# Substitutions in a minibinder against a Methanocella arvoryzae ATPase component

The target is the predicted ABC-type molybdenum import system ATPase component, C-terminal, from Methanocella arvoryzae.

Target sequence: MYMEDSEMTVEDYRKILETDPDNAEVKKELADRLSDEDRLDEAIEEYRSLICLTPDDPCAHFGLGDAYYKKGMVKEAIAETLEAISLRPGWPYYHNRMGKLLEAAGDLDGAITQYTMALELKPDFGDPADSLERLTGKQGRSRR

Starting binder: MDIKLTPKPQERFLKSISEMKEELRKELRSGKAKDPEEIRRILTELDTSAKLIKEGRMEGALKFNDLYRVFIRIIRR

The two are predicted to dock like this:
Amino acid sequence: MYMEDSEMTVEDYRKILETDPDNAEVKKELADRLSDEDRLDEAIEEYRSLICLTPDDPCAHFGLGDAYYKKGMVKEAIAETLEAISLRPGWPYYHNRMGKLLEAAGDLDGAITQYTMALELKPDFGDPADSLERLTGKQGRSRR
Amino acid sequence: MDIKLTPKPQERFLKSISEMKEELRKELRSGKAKDPEEIRRILTELDTSAKLIKEGRMEGALKFNDLYRVFIRIIRR
Repeated sequence: MYMEDSEMTVEDYRKILETDPDNAEVKKELADRLSDEDRLDEAIEEYRSLICLTPDDPCAHFGLGDAYYKKGMVKEAIAETLEAISLRPGWPYYHNRMGKLLEAAGDLDGAITQYTMALELKPDFGDPADSLERLTGKQGRSRR
Repeated sequence: MDIKLTPKPQERFLKSISEMKEELRKELRSGKAKDPEEIRRILTELDTSAKLIKEGRMEGALKFNDLYRVFIRIIRR
């Protein structure tokens, strides 16, 4: 992490990259910040550049998929989320996102499978539990 | 929905399947498997998943996810 403080701006990250253009960590922080600011076309461009530097980084693929998802580009988001899953199949957040994407694509059985996978991997994961309850009429995994 | 797997994800999923199969075979050979019939069934289903993945079909990747969940349960506590 270049800075421990979350007050870095897009301009700050871009200035660092002017003199250190292949800094994957800073490029990732820039892309994430652009996505958080809803500057999705810029975020996509930065995630694609990041993937060229670190093609086997599941976080870059997931971030690109998230930016596509925010733009409503479901097919592109699925493709990138599958890239992330192929690199790290045990990360529950990828399966939760895949569930949302399959739901948006009209594949409800696939969505239920992915939400169930996310809960098996992280039992206290509220988001897929809520989604699964909504889709099946059954309460998700609960301590209560 | 006609989403096809590109070659890189195909390769990664197939590698994961091969590694999972090797671990499951080790479990069978150990003589300590609690449910050897389940392991043999999972090995067969992994072959089905691999076939679909080689065809570029997303259904193969989704089947892999189901099998990965069961695999983790078998190998871990």

All structures and binding changes described here are computed predictions, not experimental observations.

## Mutant 1: A61H and N65M

With A61H and N65M, predicted affinity increases. In binder helix 3, H61 packs against target L82, which alanine only grazes. M65 keeps asparagine's contact with target H95 and adds target I85 and M117, plausibly because a longer, nonpolar side chain suits these hydrophobic neighbours. Neither substitution can be credited alone, and both enter the parent sequence.

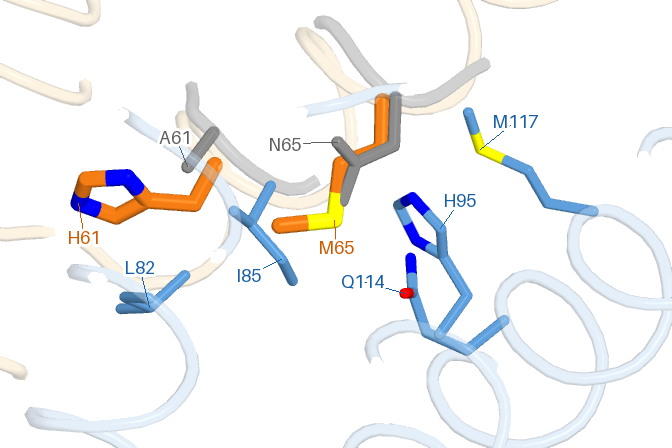
N65M and A61H near target L82, I85, H95 and M117, with old side chains gray, new ones orange and target residues blue. Here and below, any dashes link polar atoms that lie close in one sampled model; the description keeps to bonds found in a majority of the models.

## Mutant 2: R12N and L62N

R12N with L62N is inferior to the parent sequence by the score. In helix 1, N12 still hydrogen-bonds to target S86 but, being neutral, forfeits arginine's salt bridges to target D56 and E83. In helix 3, N62 loses leucine's packing against target Q114. Either loss could matter, and the pair is dropped.

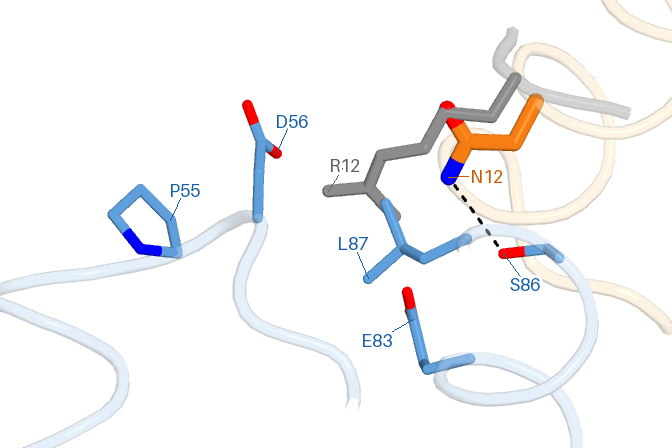
R12N beside target D56, E83, S86 and L87.

## Mutant 3: F13I and M58I

Predicted affinity decreases sharply with F13I and M58I. In the parent sequence, which stays, F13 lies against target L82, I85 and S86, and M58 against target I78, L82, M98 and L102. The mutant cannot be placed reliably. Since isoleucine is also hydrophobic, side-chain shape and reach may matter here.

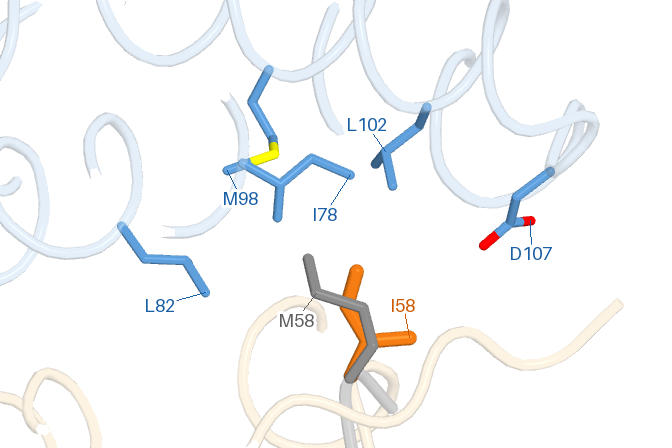
M58I among target I78, L82, M98 and L102.

## Mutant 4: R25Q and L62Q

The R25Q and L62Q mutant is far inferior by the score and is discarded. R25, in helix 1, has no persistent target contact, while L62 rests against target Q114. The new binding geometry is uncertain, so contacts cannot explain the size of the drop.

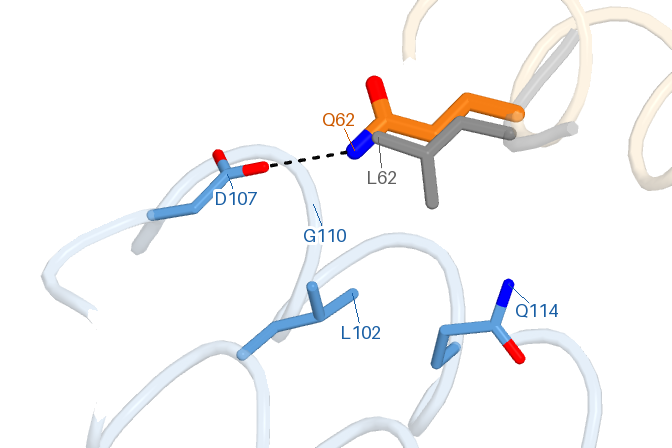
L62Q near target L102, D107 and Q114.

## Mutant 5: L5A and L62V

L5A and L62V together greatly decrease predicted affinity. Both shorten a packing leucine: loop residue L5 meets target A79 and L82, and L62 meets target Q114. Reduced nonpolar burial is a possible cause, though no dependable complex emerges to show it. Both leucines stay.

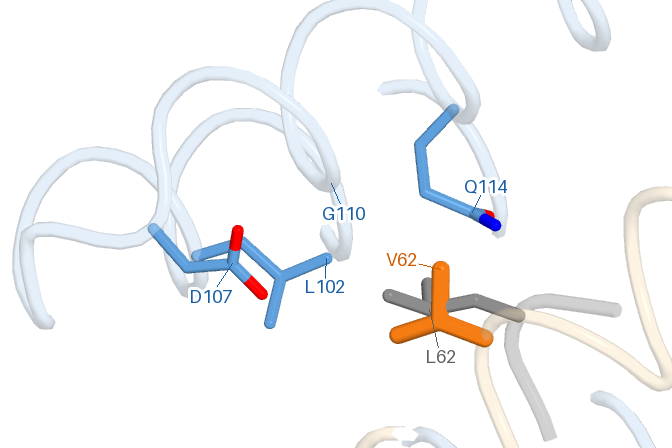
L62V near target L102, G110 and Q114.

## Mutant 6: F64I and R69K

By the score, F64I with R69K is far inferior, leaving the parent sequence unchanged. In helix 3, F64 sits against target P89, and R69 forms a salt bridge with target E120. Aromatic rings pack well on proline and lysine preserves the charge, so losing the ring is a plausible cause, but the mutant's placement is unresolved.

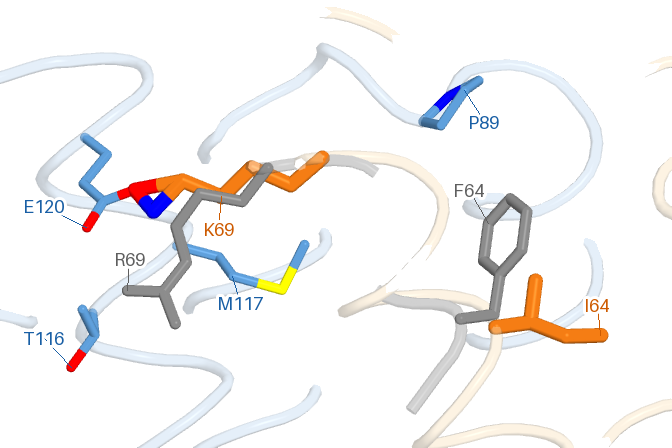
F64I and R69K with target P89, M117 and E120.

## Mutant 7: R12K and Y68E

R12K plus Y68E brings a large decrease in predicted affinity and is not kept. Lysine has fewer hydrogen-bond donors than arginine to offer target D56, E83 and S86. Glutamate puts a charge where the binder's Y68 ring meets target P89. Either could hurt, although the new contacts cannot be assigned.

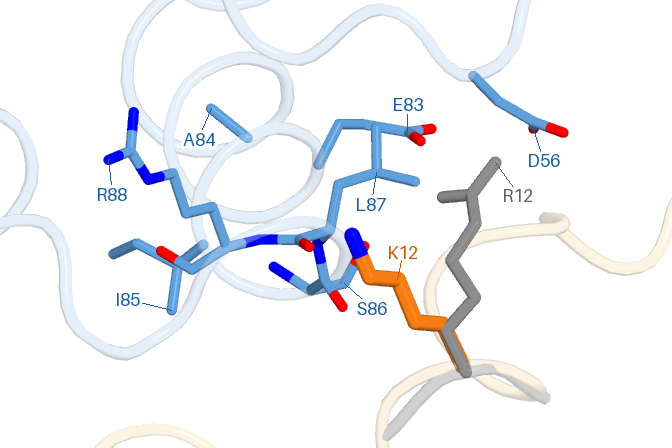
R12K, laid onto the earlier design's pose, near target D56, E83 and S86.

## Mutant 8: P9I and L62V

Predicted affinity decreases with P9I and L62V, so the parent sequence stands. P9, in helix 1, packs against target E83, and L62 against target Q114. The mutant has no trustworthy docking arrangement. All three replacements tried for L62 accompany losses, but always alongside another substitution.

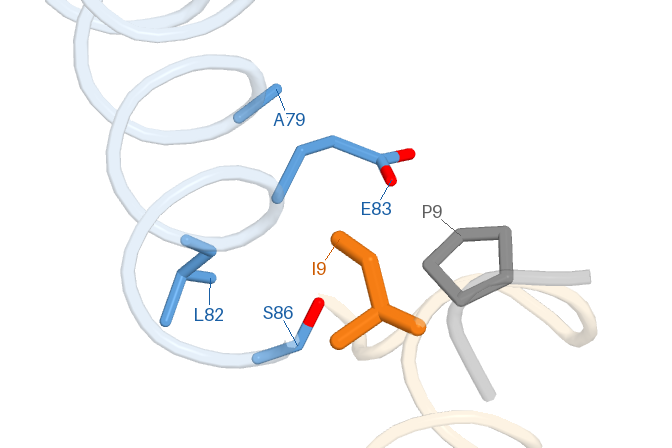
P9I beside target A79, L82, E83 and S86.

## Mutant 9: F13D and Y68I

Combining F13D and Y68I gives a mutant far inferior by the score, and it is set aside. It removes the rings facing target L82 and I85 at one site and target P89 at the other. Burying aspartate against nonpolar residues is probably costly, though the model offers no reliable structure.

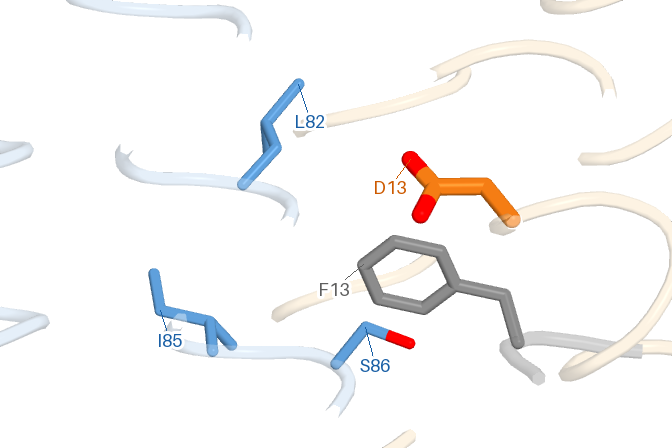
F13D facing target L82, I85 and S86.

## Mutant 10: P9F and R12N

With P9F and R12N, predicted affinity decreases, and neither carries forward. Phenylalanine adds bulk beside target E83, while asparagine removes the charge that pairs with target D56 and E83. Crowding and lost attraction are only inferences, as the binder's position is uncertain.

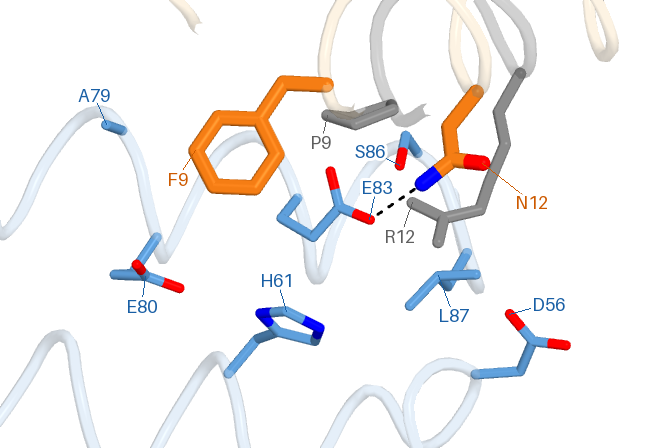
P9F and R12N near target D56, E83 and S86.

## Mutant 11: R69M and F71W

R69M with F71W is superior by the score and becomes the parent sequence. In helix 3, M69 gives up the salt bridge to target E120 but still packs there, adding target M117 and L121. Wider hydrophobic contact may outweigh the lost charge pair. Binder position 71 has no stable target contact with either ring, although an indirect contribution remains possible.

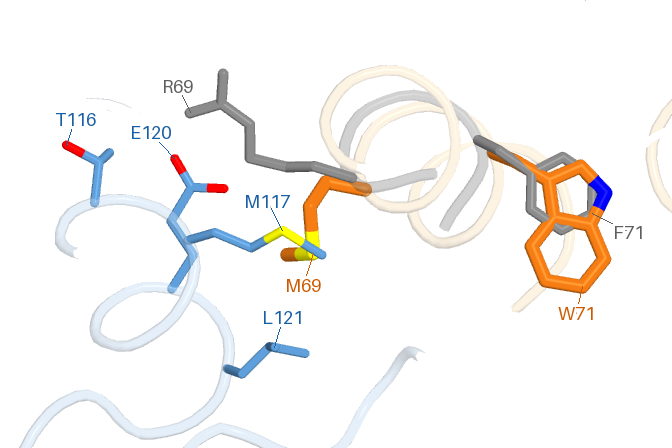
R69M and F71W with target M117, E120 and L121.

## Mutant 12: T6S and P9A

T6S and P9A greatly increase predicted affinity, and both join the parent sequence. Where T6 only brushes target E83, loop residue S6 hydrogen-bonds to it through both backbone and side chain. A9 keeps proline's packing there, so the smaller residues may let the loop settle closer. Elsewhere, M65 replaces L62 against target Q114, and R12 loses its salt bridge to target E83.

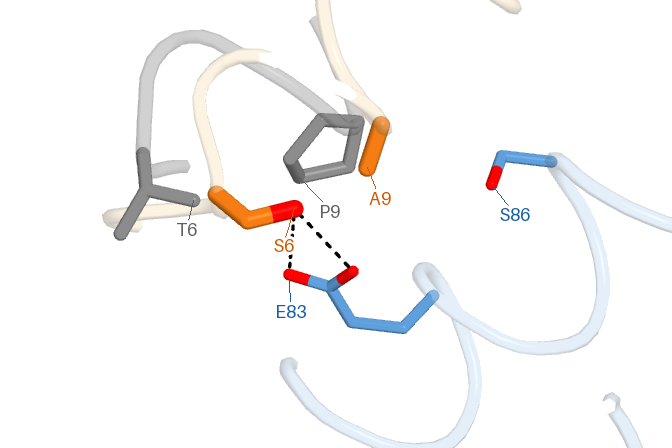
T6S and P9A beside target E83 and S86.

## Mutant 13: I3V and T48V

Predicted affinity is essentially unchanged by I3V and T48V, which are not adopted. The shorter loop residue V3 keeps target A79 and L82 but loses target I78, while R12 regains its bridge to target E83, perhaps in compensation. Position 48, in binder helix 2, has no lasting target contact before or after.

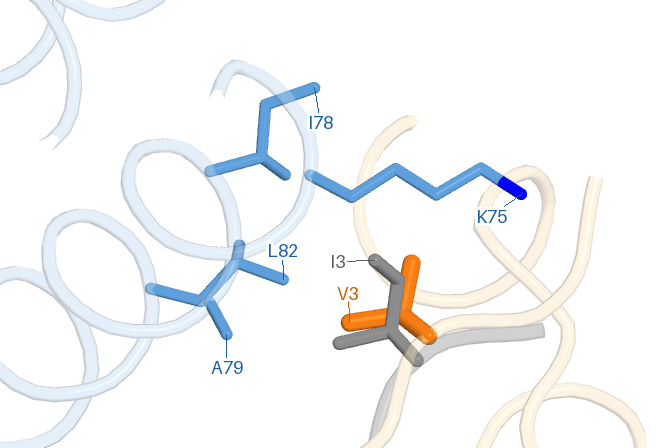
I3V near target I78, A79 and L82.

## Mutant 14: I3R and L5S

The I3R and L5S pair is inferior by the score and is dropped. R3 loses isoleucine's packing against target I78, A79 and L82, and S5 keeps target L82 but releases target A79 and E83. Polar side chains appear poorly matched to this largely nonpolar stretch of target helix.

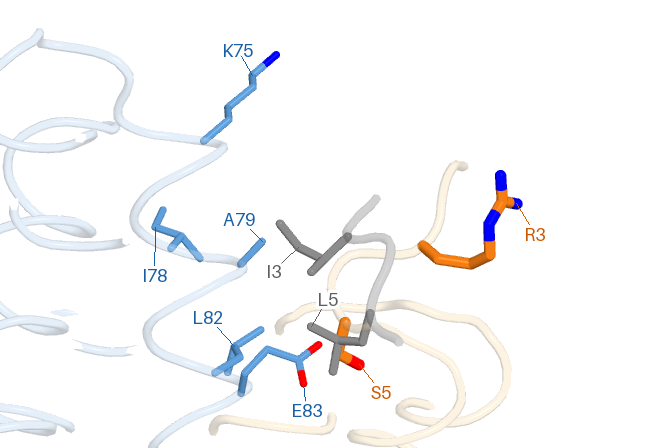
I3R and L5S along target I78, A79, L82 and E83.

## Mutant 15: K4M and R73M

Predicted affinity decreases steeply with K4M and R73M, and the parent sequence is retained. K4 only skims target A79, whereas R73, in helix 3, forms a salt bridge with target E120. Neither methionine holds a target contact, making the lost bridge a likely contributor. The binder also loses L5 packing against target A79, along with A9 packing and the S6 backbone bond to target E83.

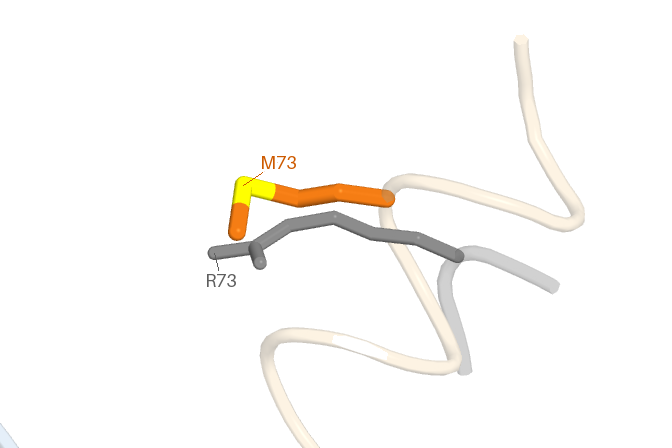
R73M, with the old binder laid onto the new pose and no target residue near enough to draw.

## Mutant 16: I3V and H61A

I3V with H61A is superior by the score, and both carry forward. V3 trades target L82 for target K75, keeping target I78 and A79, while the restored A61 scarcely reaches target L82. M1 gains target A105, and R12 adds a hydrogen bond to the target P55 backbone and a bridge to target E83.

The neutral result of mutant 13 hints that H61A helps, without isolating it. The L5, S6 and A9 contacts lost in mutant 15 vanish here too, so they probably do not explain that earlier drop.

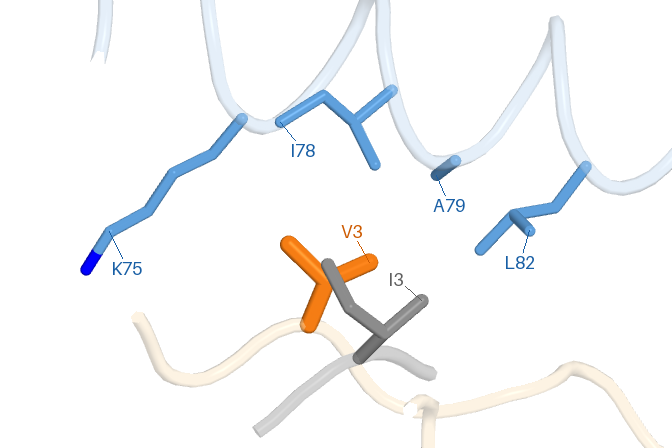
I3V beside target K75, I78, A79 and L82.

## Mutant 17: M69R and R77Q

M69R and R77Q leave predicted affinity about level and are not kept. R69 restores a salt bridge to target E120 and retains target M117 but loses target L121, possibly an even trade. Y68 replaces M65 against target M117. Neither residue at binder position 77 engages the target steadily.

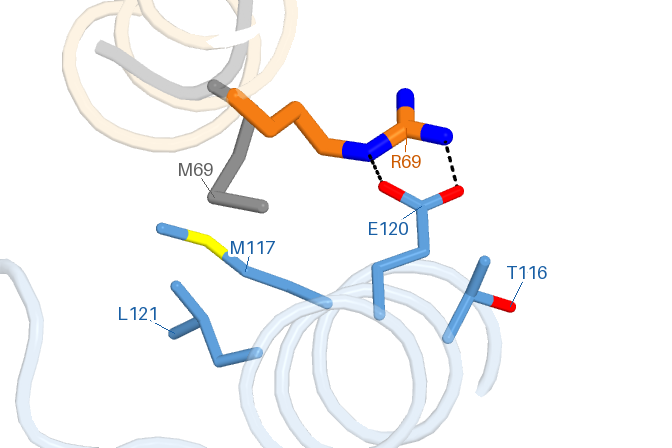
M69R near target M117, E120 and L121.

## The final design

The best design is mutant 16, which differs from the start by I3V, T6S, P9A, N65M, R69M and F71W. It is far superior to the start by the score, and its interface is predicted with confidence.

Final sequence: MDVKLSPKAQERFLKSISEMKEELRKELRSGKAKDPEEIRRILTELDTSAKLIKEGRMEGALKFMDLYMVWIRIIRR

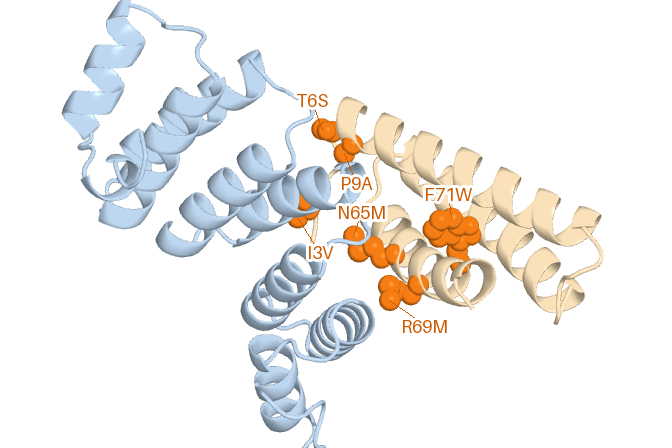
The final complex, with the target pale blue, the binder pale orange and side chains that differ from the start as orange spheres.

## What the predictions favor

Because substitutions come in pairs, preferences at single positions are inferences. The predictions favor nonpolar binder residues at 1, 3, 5 and 58 around target I78 and L82, with aromatic F13 against target I85, and F64 and Y68 against target P89. Methionine at binder 65 suits target I85, H95 and M117, while binder 69 appears to accept methionine or arginine.

The favored polar contacts run from binder R12 to target D56, E83 and S86, from binder R73 to target E120, and from binder S6 to target E83. Small residues at binder 9 and 61 accompany the best result. The predictions argue against removing the interface rings, replacing R12, R73, M58 or L62, adding bulk at binder 9, or making binder 3 and 5 polar.